# Designing a minibinder for an XRE family transcriptional regulator

The target is an XRE family transcriptional regulator from Alphaproteobacteria, possibly a single domain of it.

Target sequence: MACSREQDDELDLLRRRQLLDASDLGGVIRLRRERLGIAQFELASLAGIDPGNLSKIERGSRRSHLDTYLKLCGILGIDLFAEARS

Starting binder sequence: SSERERRRRRLRRMAKALESLIKILKSGPDKGDDAEKLEKMLEVLYNLFKRFLKSGDGDPNDIEFLIDLFNFVIDKFGEFIDGDDDDDDEDEER

Here is the predicted structure of the unmutated complex.
Amino acid sequence: MACSREQDDELDLLRRRQLLDASDLGGVIRLRRERLGIAQFELASLAGIDPGNLSKIERGSRRSHLDTYLKLCGILGIDLFAEARS
Amino acid sequence: SSERERRRRRLRRMAKALESLIKILKSGPDKGDDAEKLEKMLEVLYNLFKRFLKSGDGDPNDIEFLIDLFNFVIDKFGEFIDGDDDDDDEDEER
């Protein structure tokens, strides 16, 4: 059964997440890390941050600098986008 | 395929380079925080390469991820060894 155009549009919507707070981005980081088979302490070492802090970042229970989120995303190959409302 | 085998041989050479860099850091006279962080980065990356090579079922996207991460860590190693010694400070206009 061939995929319909409407199913492709739904998949695009699921791939493009609106980030409302740090918990949303922390979850994306965790899922990507797990898919790559990288242990949490390994990612912390690659990013040069404390493993306990990374654990809290992934759960959204720690406020962190934007630079830290950008570094984690860069290491994991996560692309971030910004879109202005018109 | 032979493309897959060429990529795996390249990854083995890269893993060997990582092992050598780890030995250089471990034998160094100074164990500052920067050296220790860099050693951990190298060890993590070495272990990722070894796990990928052991699996045999490499997704091409995972290979590109590993190569990108390797280049990131090697750049950090170069900065550590040479300081901020990008030669050609004369290239400020370009």

All structures and binding effects described here are computed, not measured.

## Along helices 2 and 3

Trial 1 makes two changes in helix 2 of the binder, V44H and R51K. The complex is predicted to be far looser than with the reference, the best design so far, which at present is the starting sequence. In the reference, V44 rests against target E42 and L46, and R51 forms a salt bridge with that same glutamate. The variant cannot be placed reliably on the target. Histidine is bulkier and more polar than valine, while lysine keeps arginine's charge but has less reach, so either change could be responsible.

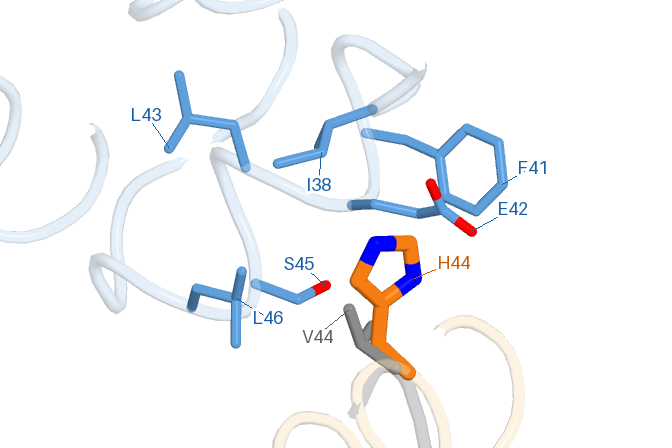
V44H, laid onto the reference pose near target E42, S45 and L46, with the old side chain gray, the new one orange and target residues blue. Here and below, any dashes link polar atoms that lie close in one sampled model; the text counts only contacts that most of the models share.

Trial 2 tests L69D in helix 3. The variant is predicted to bind much more weakly. Binder L69 makes a hydrophobic contact with target L46, and with aspartate no dependable pose emerges. Burying a charge against a leucine is a plausible cost.

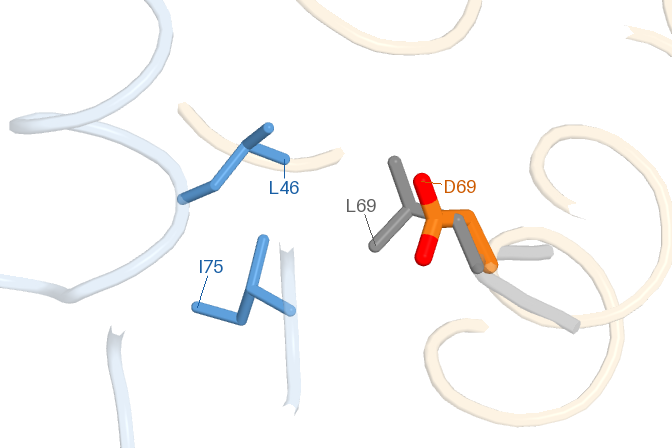
L69D, laid onto the reference pose beside target L46 and I75.

With R51Q in trial 3, affinity is expected to fall sharply. Glutamine can form hydrogen bonds but cannot replace the salt bridge to target E42, and the binder's placement becomes uncertain. This change is made alone, so it shows that the prediction depends on the arginine.

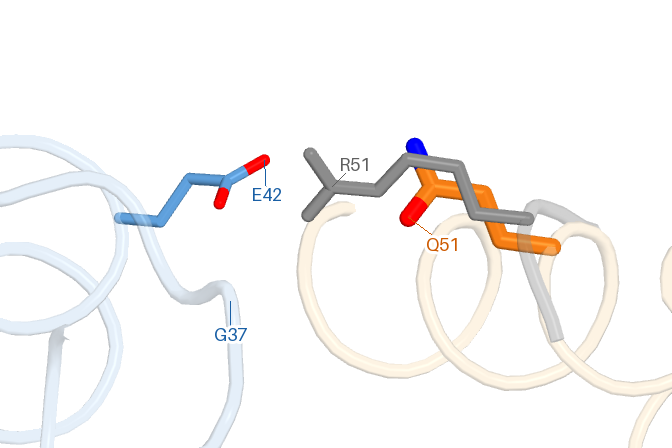
R51Q, shown with target G37 and E42.

## Position 65 and the face of helix 2

Trial 4 pairs R51E with F65L, and the complex is predicted to be much looser than with the reference. Binder F65, in helix 3, sits against a hydrophobic patch of target L36, I38 and L76. Leucine offers that patch less surface, while glutamate at 51 would repel target E42. No convincing pose remains, and the two effects cannot be separated.

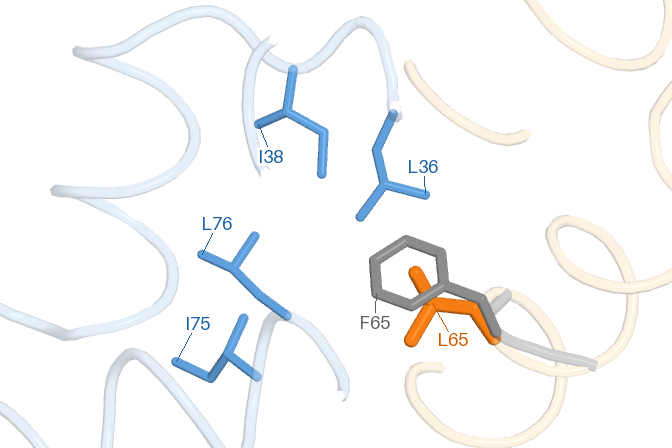
F65L, laid onto the reference pose among target L36, I38, I75 and L76.

Trial 5 combines V44L and F65M, giving a variant that is expected to bind far worse. Both positions stay hydrophobic, yet the model finds no settled arrangement. Shape may matter here: leucine extends farther than valine toward target E42 and L46, and methionine replaces a rigid ring with a flexible chain.

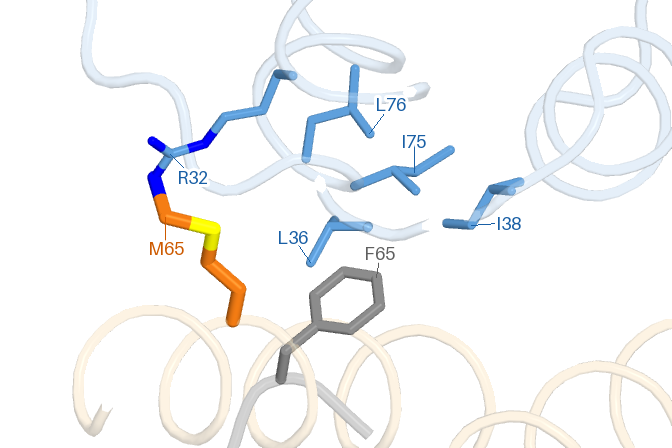
F65M, shown with target R32, L36, I38, I75 and L76.

With F65T in trial 6, the computed affinity decreases. Threonine still touches target L36 and L76 and hydrogen-bonds to R32, but no longer reaches I38. The pose shifts: binder D59 gains a salt bridge to target R35, binder D62 pairs with R32 and R35, and binder L69 leaves target L46. The new polar contacts apparently do not repay the lost hydrophobic ones.

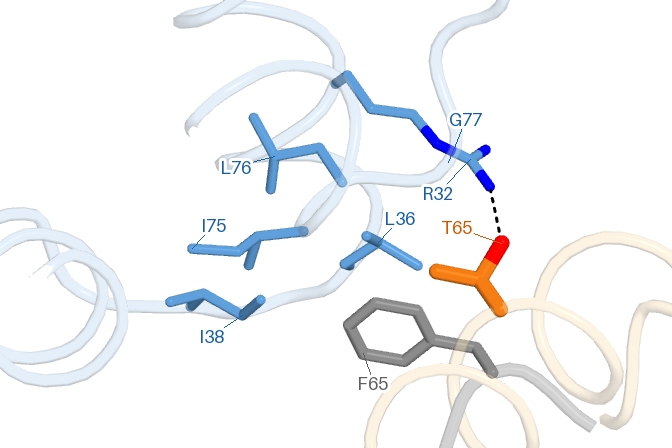
F65T, shown with target R32, L36, I38 and L76.

Trial 7 introduces M41L and V44P, and the complex is expected to be far looser. Both original helix 2 residues lie against target L46, whereas the variant has no trustworthy pose. Proline is the natural suspect because it disrupts helical hydrogen bonding, but M41L may contribute.

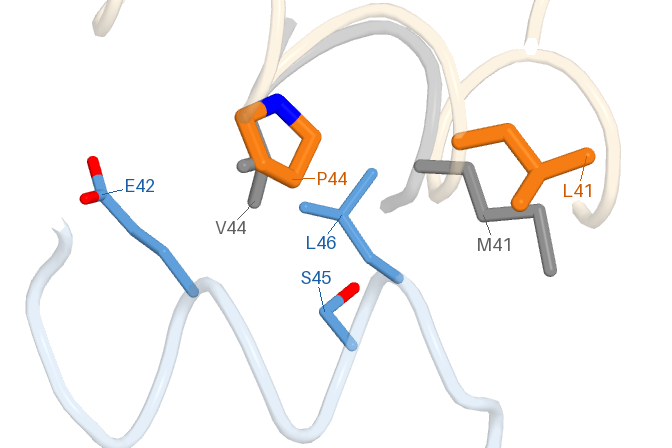
V44P and M41L, shown with target E42, S45 and L46.

Trial 8 tests R51D with F65L, and this variant is predicted to bind much worse. Its position on the target is unresolved. As in trial 4, an acid replaces the partner of target E42 and a smaller side chain faces the hydrophobic patch. Shortening the acid brings no rescue.

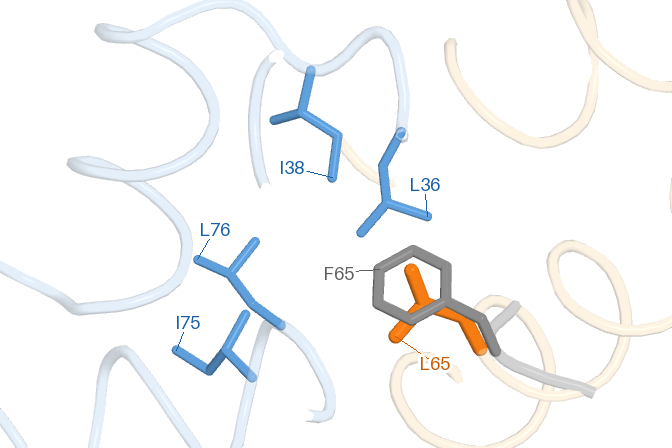
F65L, laid onto the reference pose near target L36, I38 and L76.

With R51A and F65Y in trial 9, affinity is expected to drop steeply. Alanine cannot pair with target E42, tyrosine brings a hydroxyl toward the patch, and no reliable complex is modelled. Since replacing R51 alone is damaging in trial 3, this says little about tyrosine itself.

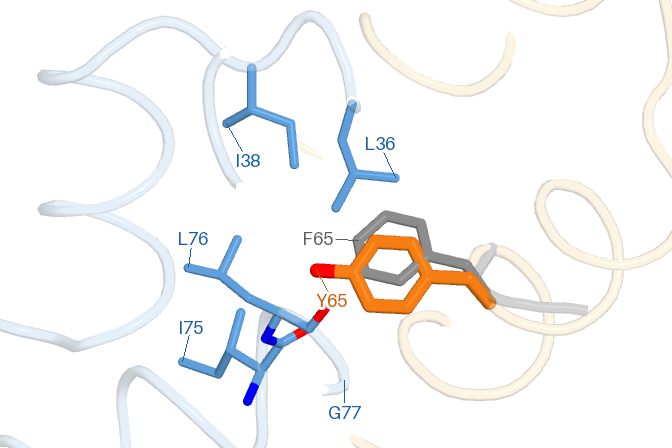
F65Y, laid onto the reference pose near target L36, I38, I75 and L76.

Trial 10 makes the helix 2 change K40Y, and the complex is predicted to be far looser than with the reference. Binder K40 has no persistent contact with the target, yet tyrosine leaves the pose undetermined. The contacts do not explain this loss.

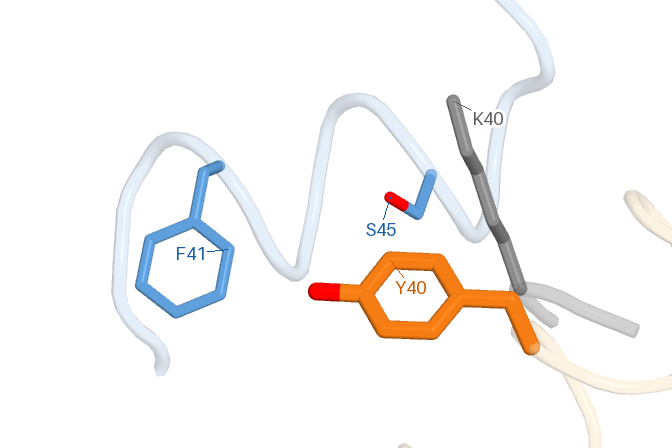
K40Y, shown with target F41 and S45.

Trial 11 tests F65W, and the variant is predicted to bind better. Tryptophan keeps phenylalanine's contacts with target L36, I38 and L76 and adds a hydrogen bond to the backbone of I75. Its broad ring system carries an NH donor, which plausibly lets it cover the patch and satisfy a backbone carbonyl at once. This design becomes the reference.

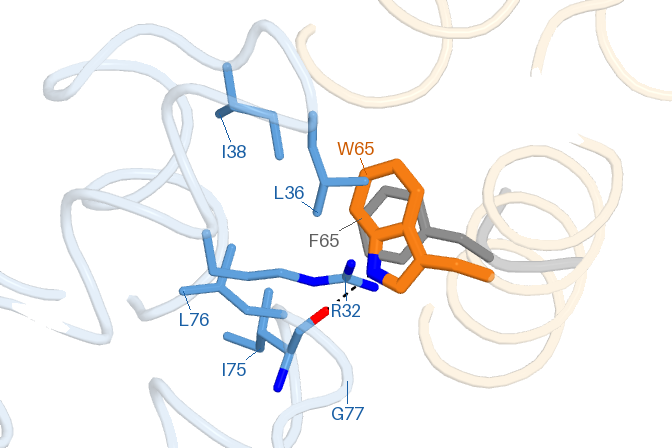
F65W, shown with target L36, I38, I75 and L76.

## Around target I38 and R35

With L38M and L48I in trial 12, both in binder helix 2, affinity is expected to increase. Position 38 makes no steady target contact before or after. L48 only grazes target I38, E42 and L46, whereas I48 settles against I38. Isoleucine branches closer to the backbone and may fit there better, although neither change is tested alone. Both join F65W in the new reference.

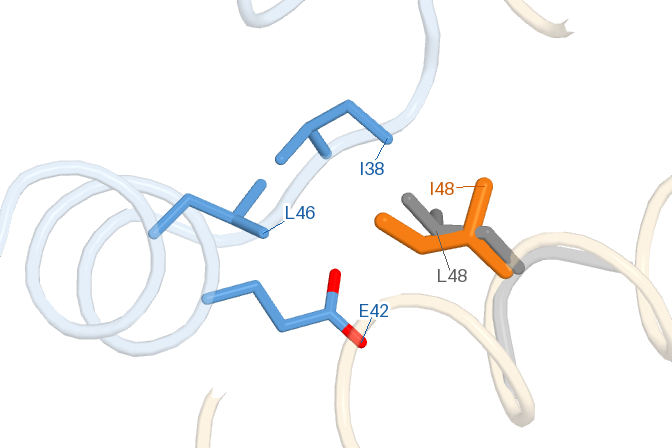
L48I, shown with target I38, E42 and L46.

Trial 13 combines D62Q and W65D in helix 3, and the complex is predicted to be far looser than with the reference. Binder D62's salt bridge to target R35 gives way to a hydrogen bond with that residue's backbone, and binder D59 also loses its bridge to R35. D65 pairs with target R32 and still touches L36, but gives up I38, L76 and the hydrogen bond to I75. Binder I48 gains contact with target E42. As in trial 6, reaching R32 seems a poor exchange for covering the patch, though D62Q may share the cost.

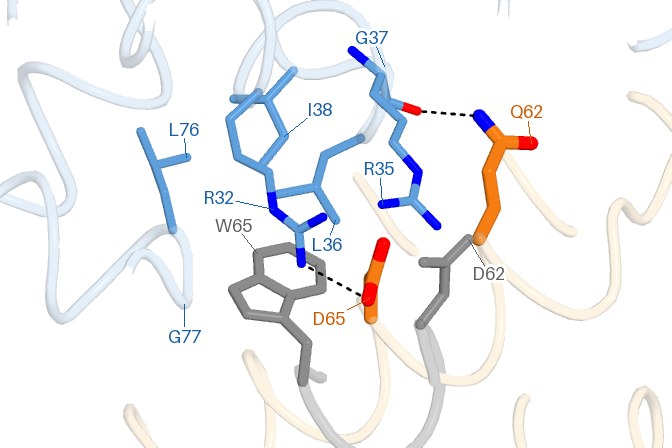
W65D and D62Q, shown with target R32, R35, L36, I38 and L76.

Trial 14 tests V44I with D62E, and the variant is predicted to bind worse. Each side chain grows by one carbon and keeps its target partners: E42 and L46 for I44, and R35 for E62. Binder K40 even gains contact with target S45. The contacts give no clear cause, though the added length may make the fit less favorable.

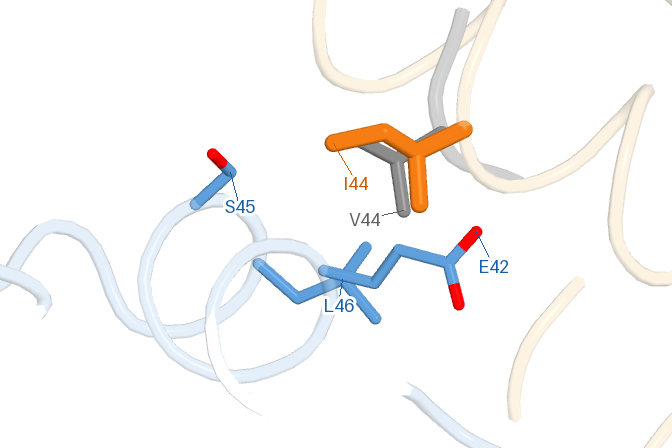
V44I, shown with target E42, S45 and L46.

## Around target L46, and out on helix 1

With M41G and V73E in trial 15, the computed affinity decreases. Binder M41 lies against target L46, while glycine only brushes S45 and L46. Position 73, in helix 3, stays at the fringe of L46 with either residue. Binder V44 gains contact with target S45, and binder L69 with target I75. Lost hydrophobic surface, glycine's weak helix preference or the new charge could each account for the result.

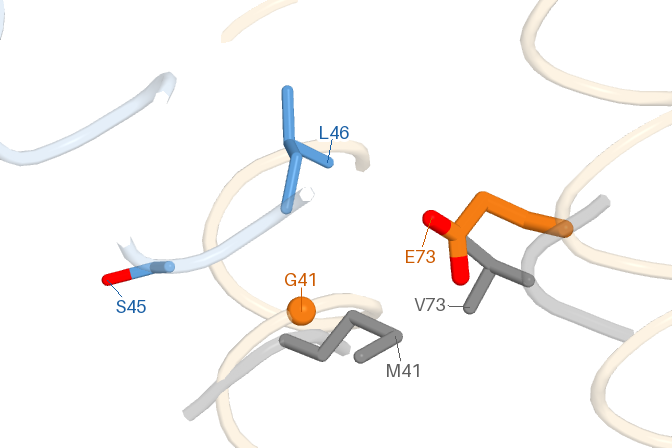
M41G and V73E, shown with target S45 and L46.

Trial 16 makes the change E3A in helix 1, and the complex is expected to be about as tight as with the reference. Neither side chain maintains contact with the target, which fits the neutral result. The reference keeps E3.

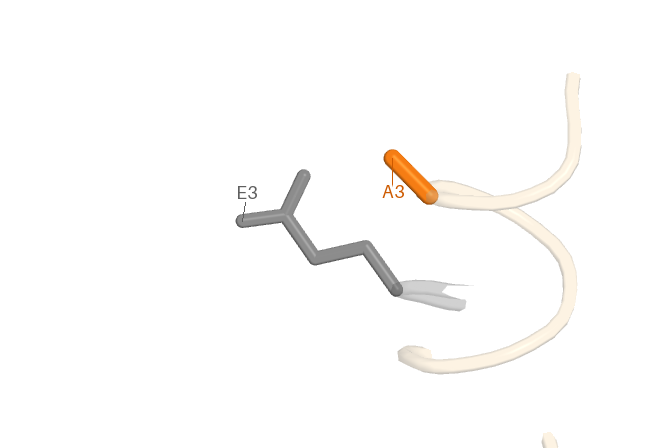
E3A, with no target residue close enough to be drawn.

Trial 17 tests M41F, and the variant is predicted to bind far worse. Phenylalanine still meets target L46, and binder K40 gains contact with target S45, so no lost contact explains the drop. A rigid ring may fit less comfortably than methionine's flexible chain.

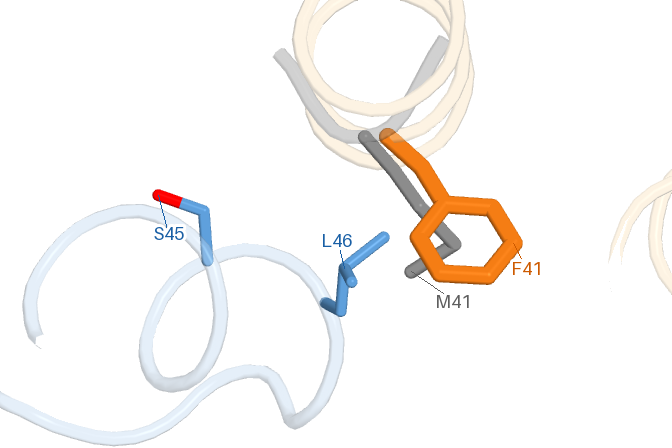
M41F, shown with target S45 and L46.

## The assembled interface

The best design overall comes from trial 12 and carries L38M, L48I and F65W. It is predicted to bind far better than the starting design, with a confidently modelled interface.

Final binder sequence: SSERERRRRRLRRMAKALESLIKILKSGPDKGDDAEKMEKMLEVLYNIFKRFLKSGDGDPNDIEWLIDLFNFVIDKFGEFIDGDDDDDDEDEER

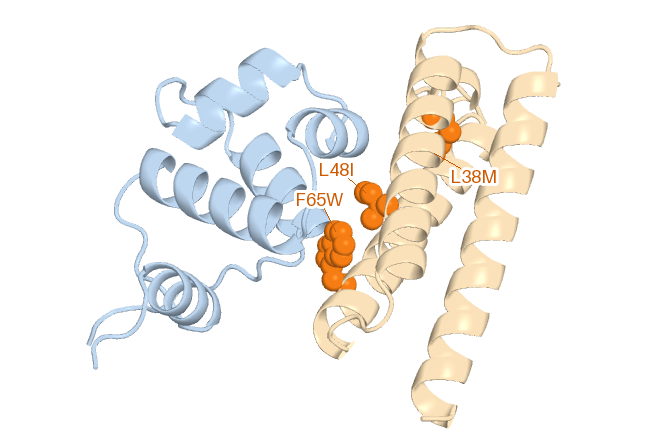
The final complex, with the target pale blue, the binder pale orange and side chains that differ from the start as orange spheres.

The predictions favor a hydrophobic center flanked by complementary charges. At binder position 65 they favor tryptophan, which covers target L36, I38 and L76 and hydrogen-bonds to the I75 backbone. Nearby, binder I48 meets target I38 and binder F72 meets target I75. Target L46 appears best served by the binder's original M41, V44 and L69: a flexible chain, a small branched residue and a leucine.

Among the charges, the predictions favor arginine at binder position 51, which pairs with target E42 and hydrogen-bonds to the G37 backbone. They also support keeping aspartates at 59 and 62 opposite target R35.

They argue against replacing R51, placing an acid at 69, using a small polar residue at 65, or introducing the aromatic changes K40Y and M41F. Every variant that alters V44 also fares worse, though always alongside another change. Throughout, the predictions favor preserving the hydrophobic fit over trading it for new polar contacts.